# An antibody Fv against the EsaB/YukD family protein of Lachnospiraceae

The site is built around a tyrosine near the start of the target's chain, a ring on a strand with acidic residues and a basic one close by. The target is an EsaB/YukD family protein from Lachnospiraceae, and the binder is an antibody Fv made of VH and VL. Structures and outcomes here all come from a prediction model's scoring of the interface; none has been tested by experiment.

Target: MILTDIYIPSVDEVFDFELDEHAQIKQIIKEIIEMIAKRTKSVSIGHEEDFLLYNMSKKTALREDTTLSLCGVVNGDRLMLI

Starting design: VH: QVQLQESGPGLVKPSETLSLTCTVSGGSSISDDFARGWIRQPPGKGLEWIGSIYESGSTYYNPSLKSRVTISVDTSKNQFSLKMNSMTAADTAVYYCARGFHIEPTDSGPSGWLFFFYWGQGTLVTVSS VL: QSALTQPPSVSGAPGQRVAISCTGSSANIGAGFPVHWYQQLPRTAPKLLIYGIRFRLSGVPDRFSGSQSGTSASLVITGLQPEDEADYFCQSLDSSIGGAVFGTGTKVTVL

Backbone model:
Amino acid sequence: MILTDIYIPSVDEVFDFELDEHAQIKQIIKEIIEMIAKRTKSVSIGHEEDFLLYNMSKKTALREDTTLSLCGVVNGDRLMLI
Amino acid sequence: QVQLQESGPGLVKPSETLSLTCTVSGGSSISDDFARGWIRQPPGKGLEWIGSIYESGSTYYNPSLKSRVTISVDTSKNQFSLKMNSMTAADTAVYYCARGFHIEPTDSGPSGWLFFFYWGQGTLVTVSS
Amino acid sequence: QSALTQPPSVSGAPGQRVAISCTGSSANIGAGFPVHWYQQLPRTAPKLLIYGIRFRLSGVPDRFSGSQSGTSASLVITGLQPEDEADYFCQSLDSSIGGAVFGTGTKVTVL
Repeated sequence: MILTDIYIPSVDEVFDFELDEHAQIKQIIKEIIEMIAKRTKSVSIGHEEDFLLYNMSKKTALREDTTLSLCGVVNGDRLMLI
Repeated sequence: QVQLQESGPGLVKPSETLSLTCTVSGGSSISDDFARGWIRQPPGKGLEWIGSIYESGSTYYNPSLKSRVTISVDTSKNQFSLKMNSMTAADTAVYYCARGFHIEPTDSGPSGWLFFFYWGQGTLVTVSS
Repeated sequence: QSALTQPPSVSGAPGQRVAISCTGSSANIGAGFPVHWYQQLPRTAPKLLIYGIRFRLSGVPDRFSGSQSGTSASLVITGLQPEDEADYFCQSLDSSIGGAVFGTGTKVTVL
């Protein structure tokens, strides 16, 4: 488990997440989308295939077909879901 | 909540230099690793990108204006500025400062994105004698 | 000079569908750079409406949708409302400019 801040421009909010660094990033994106829809009481902001997870601390995009661990994401990294 | 405000003179004489400052206030807990840009709009006309300074410190300018434009940042004051030399009547416009995102795509995509999420209210600059 | 081409105006009655085209070149939309859309109400700053082709900002109704193919993009407004009357600008990155290029703008009129 790693702790990250995730900025989501479409709602202009930062959310704290505890993420499984061994899970597929595609699955992580799906979980983020579901959580944001629930917290904002809004319609879904989209499907996981339509979003990019970006590491703001390292300035690199994260491929959906790998894991946070394999991409070198660490505790305290700042992410953006765009 | 992020707010941007342009400040500077509303009237500039022909051949003089325009100097505008954008002050950024408020915001979320994220860093200031965003692109900063200046866009202008002549009255009743469309939008023209003047230039941007990216989070890396690199500056990019519209080639049509490049010879007379400088964009700079003062991080200690949370400000960025536009300097435009040799103003003419054709430069009369509303000047907007904006903050946005410059990001690289995935490995399978083309090069980056640039879009402007936060805009100032705009300031009218008239070039007249 | 390098501008994305938009129709100067489109119009529709309340409840109808209008589409705004945005045509570029191989240096911008044709290079695969996503199109973004801005709404500008009279005497106000532009407001980002859609980014990354199709992603609506919070508070933007789902009757607004974006798409992109080849060298062109489109903004569609269904169920047209009086408050949709505004100017709309598309925008993309352009490799020849090395920065942003905006569309010529489209005035949407609600009849």

Numbering runs sequentially along each chain. That tyrosine is the target's Tyr7. In the starting design, Ile30 and Phe34 of VH pack on it, and Tyr118 of VH hydrogen-bonds to it and to the target's Asp12. VH Asp33 forms a salt bridge with the target's Arg78. The long CDR-H3 lays Ile103 on Tyr54, Phe101 on Met80 and Phe115 on Ile82, while VL covers the edge around Asp50 and Phe51. Each variant below is compared with the working design, the best one so far.

1. The first variant puts leucine in place of Ile103 in CDR-H3 of VH. Versus the starting design, it is predicted to bind better, and it becomes the working design. Leu103 still packs on the target's Tyr54, as isoleucine did. The differences lie elsewhere: VH Asp33 shifts its salt bridge from Arg78 to Lys59, the backbones of VH Ser28 and Glu104 gain hydrogen bonds to Asp12 and Tyr54, and VH Phe34 loses Met56. Leucine and isoleucine are equally greasy, so the gain may come from this resettling rather than from the side chain itself.

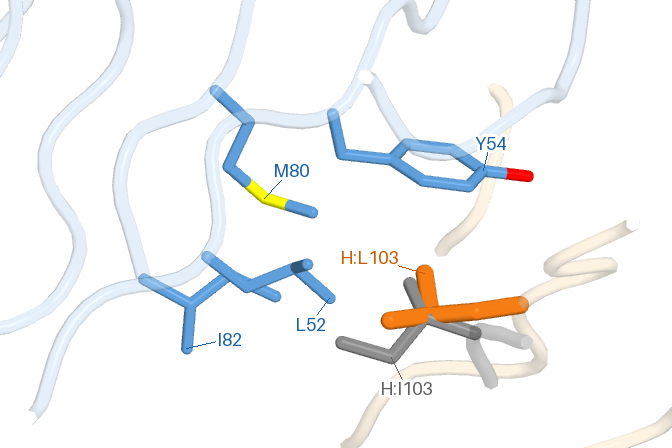
Close-up of leucine in place of VH Ile103, with the old side chain in gray, the new one in orange and the target's Leu52, Tyr54, Met80 and Ile82 in blue. Throughout, dashed lines are the polar contacts of just the one model drawn; the text follows the consensus of the predictions, so the two can differ.

2. Next, arginine replaces Leu103 and glycine replaces Pro105, both in CDR-H3 of VH. Where these changes are made, the binder's predicted affinity falls steeply, and the working design stands. Leu103 had packed on the target's Tyr54, and Pro105 had only grazed Ala61. The model no longer places the variant with confidence, so there are no new contacts to read. A charged side chain on a greasy patch is a plausible cause, but the loss of proline's rigidity cannot be separated from it.

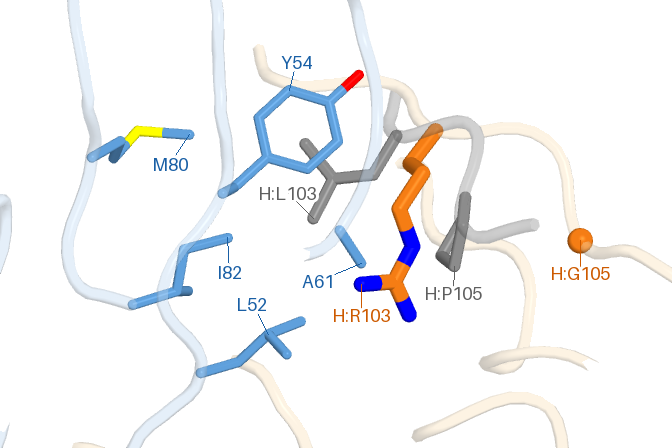
Close-up of arginine in place of VH Leu103 and glycine in place of VH Pro105, with the target's Leu52, Tyr54, Ala61, Met80 and Ile82.

3. This variant pairs histidine in place of Asp32 in CDR-H1 of VH with aspartate in place of Tyr51 in the VL framework. Per the model, the pair probably impairs recognition of the target severely, and it is dropped. Asp32 had formed a salt bridge with the target's Arg78; VL Tyr51 had packed on Leu52 and Ile82 and hydrogen-bonded to the backbone of Ile82. No reliable pose replaces these. One change removes a negative charge facing arginine and the other puts one beside greasy residues, so either could be responsible.

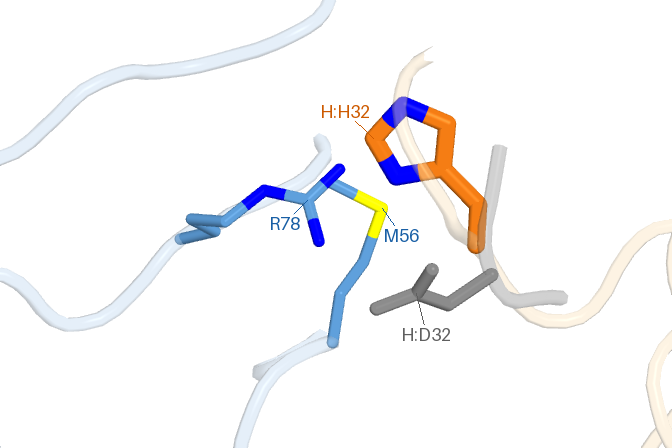
Close-up of histidine in place of VH Asp32, laid onto the earlier design's pose, with the target's Met56 and Arg78.

4. Here isoleucine returns in place of Leu103, together with tyrosine in place of Asp107, both in CDR-H3 of VH. The variant's affinity probably sinks below that of the working design, which is kept. Ile103 still packs on the target's Tyr54, and residue 107 has no steady contact with the target before or after. VH Asp33 regains its salt bridge with Arg78 and VH Pro110 reaches Ala61, but VH Val2 leaves Asp12, the Glu104 backbone loses its hydrogen bond to Tyr54, and VL Arg54 loses its own to the backbone of Glu49. Those losses may outweigh the gains; which change causes them is unclear.

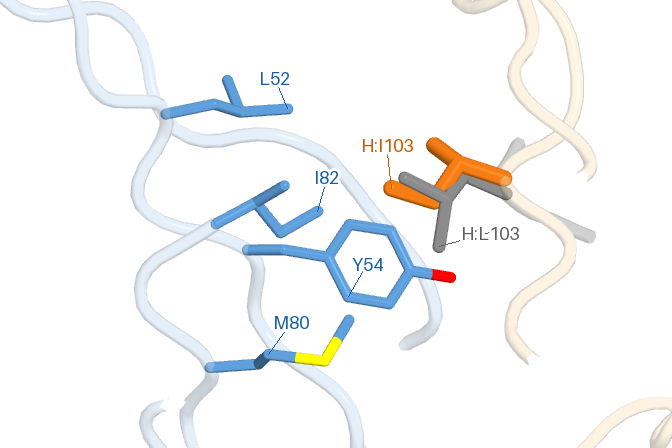
Close-up of isoleucine in place of VH Leu103, with the target's Leu52, Tyr54, Met80 and Ile82.

5. Valine now takes the place of Ser28 in CDR-H1, and isoleucine that of Trp113 in CDR-H3, both in VH. Versus the working design, this variant is predicted to bind far worse, and it is set aside. Ser28 had packed on the target's Tyr7, with its backbone hydrogen-bonded to Asp12, while Trp113 had packed on Leu52. The new pose is too uncertain to interpret. Isoleucine offers less surface than tryptophan, which may matter, but the pair leaves the question open.

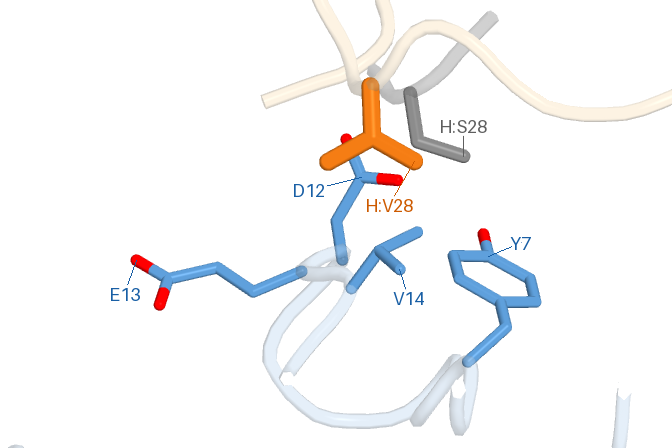
Close-up of valine in place of VH Ser28, with the target's Tyr7, Asp12, Glu13 and Val14.

6. Leucine replaces Pro105 in CDR-H3 of VH, and proline replaces Tyr51 in the VL framework. Where these changes are made, predicted affinity is about preserved, and the working design is not replaced. Leu105 packs on the target's Tyr54, Thr60 and Ala61, where proline had made only slight contact. VL Pro51 keeps Ile82 but gives up Leu52 and the hydrogen bond to the backbone of Ile82. VH Phe117 also picks up Ser10, and the VL Arg56 backbone bonds to that of Asp50. New greasy contact probably offsets what the tyrosine gave.

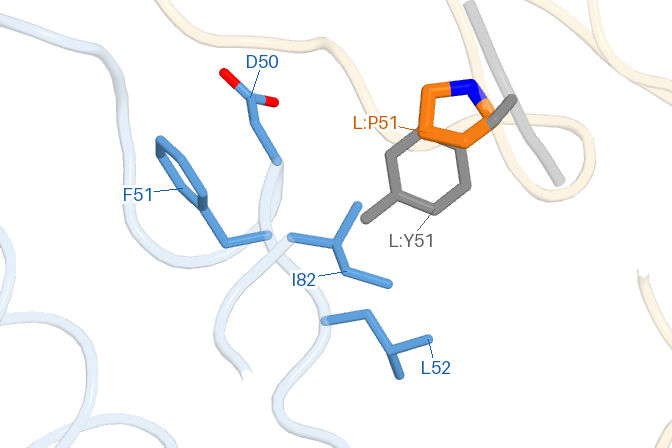
Close-up of proline in place of VL Tyr51, with the target's Asp50, Phe51, Leu52 and Ile82.

7. A single change follows: glutamate in place of Leu103 in CDR-H3 of VH. Per the model, it probably impairs recognition of the target badly, and it is not kept. Leu103 had packed on the target's Tyr54; with glutamate, no dependable pose emerges. Because nothing else differs, the effect belongs to this position. The likely reason is that a charged side chain is poorly suited to a spot where leucine makes greasy contact.

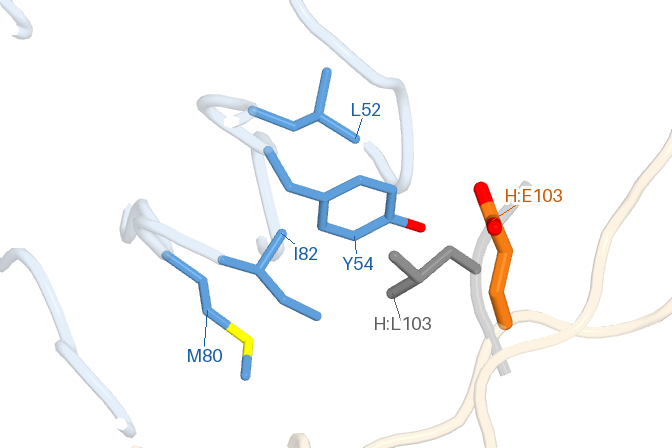
Close-up of glutamate in place of VH Leu103, with the target's Leu52, Tyr54, Met80 and Ile82.

8. Arginine replaces Gly27 in CDR-H1 of VH, alongside alanine in place of Tyr51 in the VL framework. The variant's affinity probably sinks far below that of the working design, which remains. Gly27 had offered a backbone hydrogen bond to the target's Asp12, and VL Tyr51 had packed on Leu52 and Ile82 while bonding to the backbone of Ile82. The model finds no trustworthy arrangement afterwards. Arginine adds bulk where glycine has no side chain, which may disturb that contact, though the alanine could share the blame.

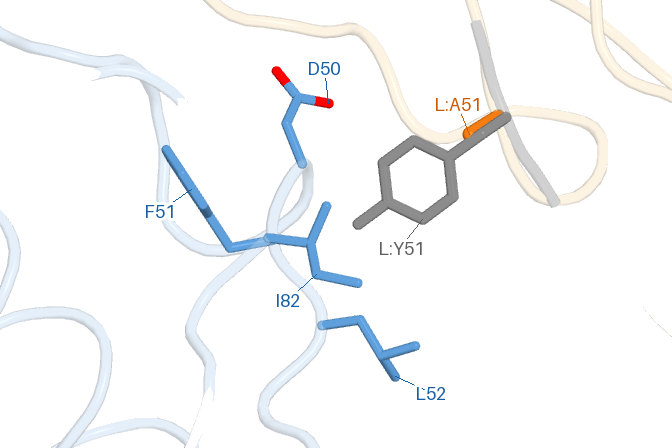
Close-up of alanine in place of VL Tyr51, laid onto the earlier design's pose, with the target's Asp50, Phe51, Leu52 and Ile82.

9. Two phenylalanines become tyrosines: Phe117 in CDR-H3 of VH and Phe55 in CDR-L2 of VL. Versus the working design, this variant is predicted to bind better, and it takes over that role. VH Tyr117 still packs on the target's Pro9 and adds a side-chain hydrogen bond to the backbone of Ser10. VL Tyr55 keeps the same packing on Asp50, Phe51 and Leu52. The new bond at 117 is the likeliest source of the gain, although the two changes are not tested apart.

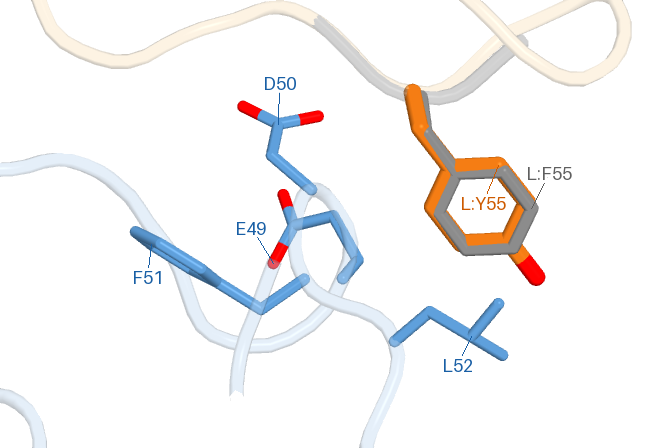
Close-up of tyrosine in place of VL Phe55, with the target's Glu49, Asp50, Phe51 and Leu52.

10. Phenylalanine replaces Tyr118 in CDR-H3 of VH, and tyrosine replaces Arg54 in CDR-L2 of VL. Where these changes are made, predicted affinity stays about level, so the working design carries on. Tyr118 had hydrogen-bonded to the target's Tyr7 and to the backbone of Pro9; Phe118 cannot, but packs on Pro9. VL Arg54 had bonded to the backbone of Glu49, and Tyr54 of VL finds no steady partner. The ring's packing on proline may make up for the lost polar contacts.

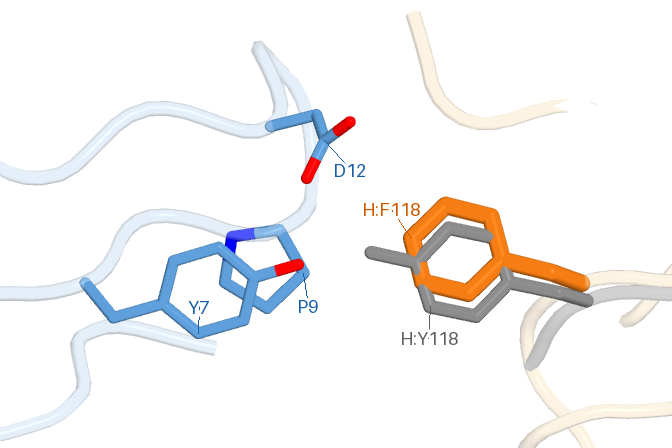
Close-up of phenylalanine in place of VH Tyr118, with the target's Tyr7, Pro9 and Asp12.

11. Both changes are now in VL: leucine in place of Tyr51 and isoleucine in place of Arg56. Per the model, they probably impair recognition of the target greatly, and neither is kept. Leu51 holds Ile82 but loses Leu52 and the hydrogen bond to the backbone of Ile82. Arg56 had packed on Asp50 and formed a salt bridge with it; Ile56 scarcely meets it. VL Arg54 and Ser58 also lose hydrogen bonds to the backbones of Glu49 and Ile45, while VH Ile30 gains Tyr7. Losing the positive charge opposite Asp50 is a likely contributor, but not an isolated one.

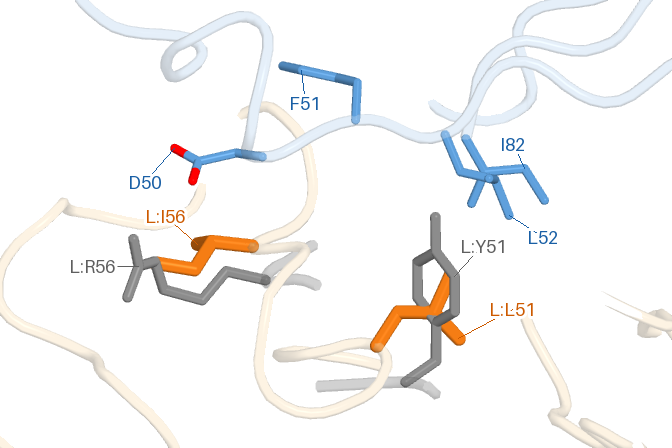
Close-up of leucine in place of VL Tyr51 and isoleucine in place of VL Arg56, with the target's Asp50, Phe51, Leu52 and Ile82.

12. In CDR-L2 of VL, lysine replaces Arg54 and alanine replaces Tyr55. The variant's affinity probably sinks far below that of the working design, which is retained. Lys54 trades a hydrogen bond to the backbone of Glu49 for a salt bridge with the target's Asp50. Tyr55 had packed on Asp50, Phe51 and Leu52, whereas Ala55 just brushes Phe51. The VH Ser28 backbone also loses its bond to Asp12. Since lysine keeps the positive charge, the missing ring is the more likely problem.

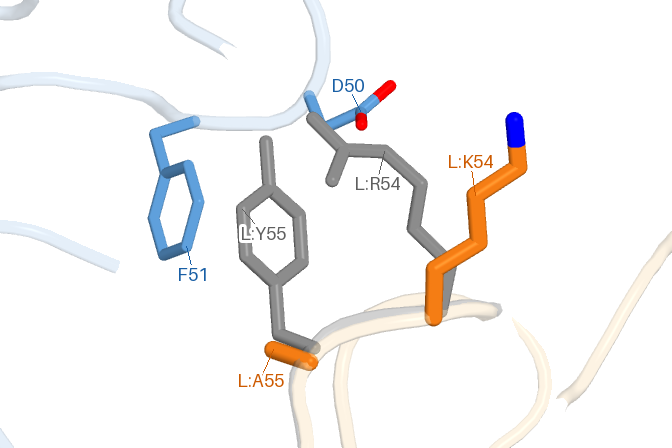
Close-up of alanine in place of VL Tyr55 and lysine in place of VL Arg54, the old binder laid onto the new pose, with the target's Asp50 and Phe51.

13. Isoleucine in place of Leu103 in CDR-H3 of VH is now made alone. Versus the working design, it is predicted to bind about equally well, and leucine stays. Either side chain packs on the target's Tyr54 and Ile82. With isoleucine, VH Ile30 gains Tyr7, the VH Glu104 backbone bonds to that of Ala61, and VL Tyr51 bonds to the backbone of Leu52, yet these add no predicted benefit. The two side chains have the same size and greasiness, which probably explains the tie.

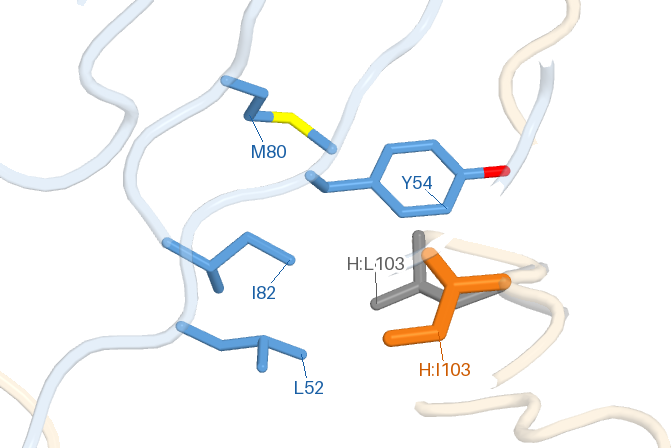
Close-up of isoleucine in place of VH Leu103, with the target's Leu52, Tyr54, Met80 and Ile82.

14. Two changes fall in CDR-H1 of VH: valine in place of Ser28 and serine in place of Ile30. Where they are made, the binder's predicted affinity climbs, and both are carried forward. Val28 packs on the target's Tyr7, Asp12 and Glu13 and keeps the backbone hydrogen bond to Asp12. Ile30 had packed on Val14; Ser30 instead bonds to Arg78 through its backbone. VH Ser29 now packs on Tyr7 and hydrogen-bonds to Arg78, and VH Tyr118 packs on Pro9, while the VH Val2 backbone loses Asp12. Broader packing and new polar contacts probably both help, but their shares are unknown.

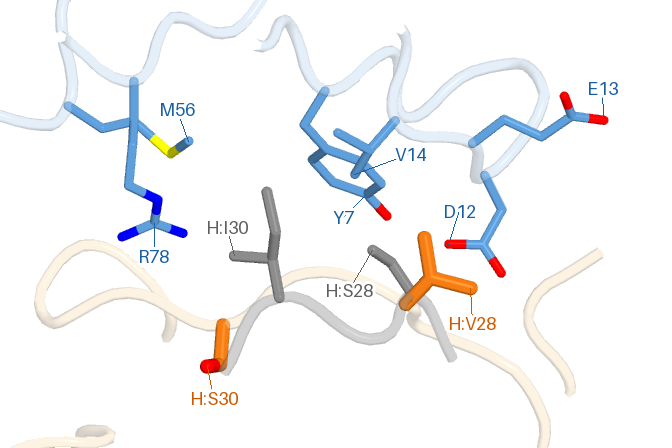
Close-up of valine in place of VH Ser28 and serine in place of VH Ile30, with the target's Tyr7, Asp12, Glu13, Val14, Met56 and Arg78.

15. Arginine replaces Tyr117 in CDR-H3 of VH. Per the model, this change alone probably impairs recognition of the target severely, and it is rejected. Tyr117 had packed on the target's Pro9, Ser10 and Ile82 and hydrogen-bonded to the backbone of Ser10. Arg117 merely skims Pro9 and Ser10. The VH Ser30 backbone also loses Arg78, and VH Tyr118 loses both Tyr7 and Pro9. A flexible, charged chain is probably a poor substitute for an aromatic ring here.

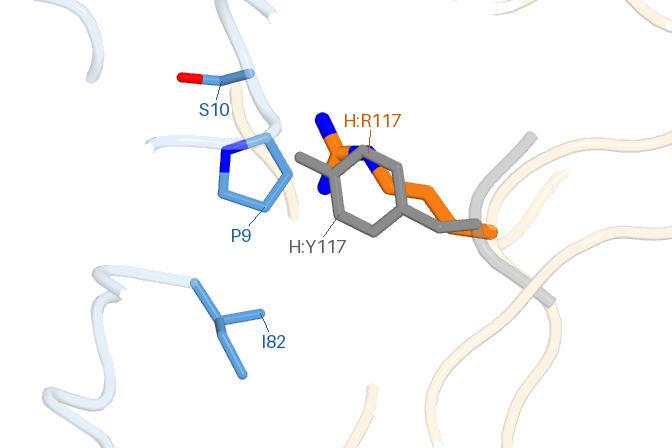
Close-up of arginine in place of VH Tyr117, with the target's Pro9, Ser10 and Ile82.

The best design overall is the one with Val28 and Ser30. Relative to the start it also carries Leu103 and Tyr117 in VH and Tyr55 in VL, and its predicted binding is far better.

Final design: VH: QVQLQESGPGLVKPSETLSLTCTVSGGVSSSDDFARGWIRQPPGKGLEWIGSIYESGSTYYNPSLKSRVTISVDTSKNQFSLKMNSMTAADTAVYYCARGFHLEPTDSGPSGWLFFYYWGQGTLVTVSS VL: QSALTQPPSVSGAPGQRVAISCTGSSANIGAGFPVHWYQQLPRTAPKLLIYGIRYRLSGVPDRFSGSQSGTSASLVITGLQPEDEADYFCQSLDSSIGGAVFGTGTKVTVL

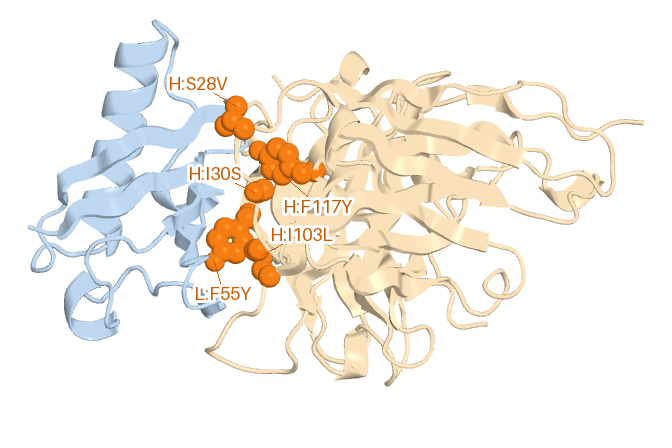
The whole final complex, with the target in pale blue, the binder in pale orange and the side chains that differ from the start as orange spheres.

What this target wants from a binder, as far as the predictions go, is a mostly greasy and aromatic CDR-H3 with polar contacts around it. At VH 103, against Tyr54, they favor leucine or isoleucine and disfavor charge: glutamate fails alone, and arginine fails alongside a second change. At VH 117, against Pro9, Ser10 and Ile82, they favor an aromatic ring, with tyrosine a likely improvement on phenylalanine and arginine a poor choice. At VH 118 a ring also seems to suffice, with or without its hydroxyl.

In CDR-H1, the predictions favor valine at 28 with serine at 30, tested only as a pair, beside Tyr7, Asp12 and Arg78. VH Asp33 pairs with Lys59 in the final model, so keeping its negative charge is sensible, though no variant tests it.

On VL, an aromatic ring at 55 over Phe51 and a positive charge at 56 facing Asp50 look worth keeping; each was lost only in company with another change. Position 54 seems more forgiving, since tyrosine there is tolerated in a pair. VL Tyr51 remains unsettled: aspartate, alanine and leucine each appear in pairs that fail badly, yet proline appears in one that holds level. The safest course is to avoid charge on the greasy CDR-H3 contacts and to test the paired changes one at a time.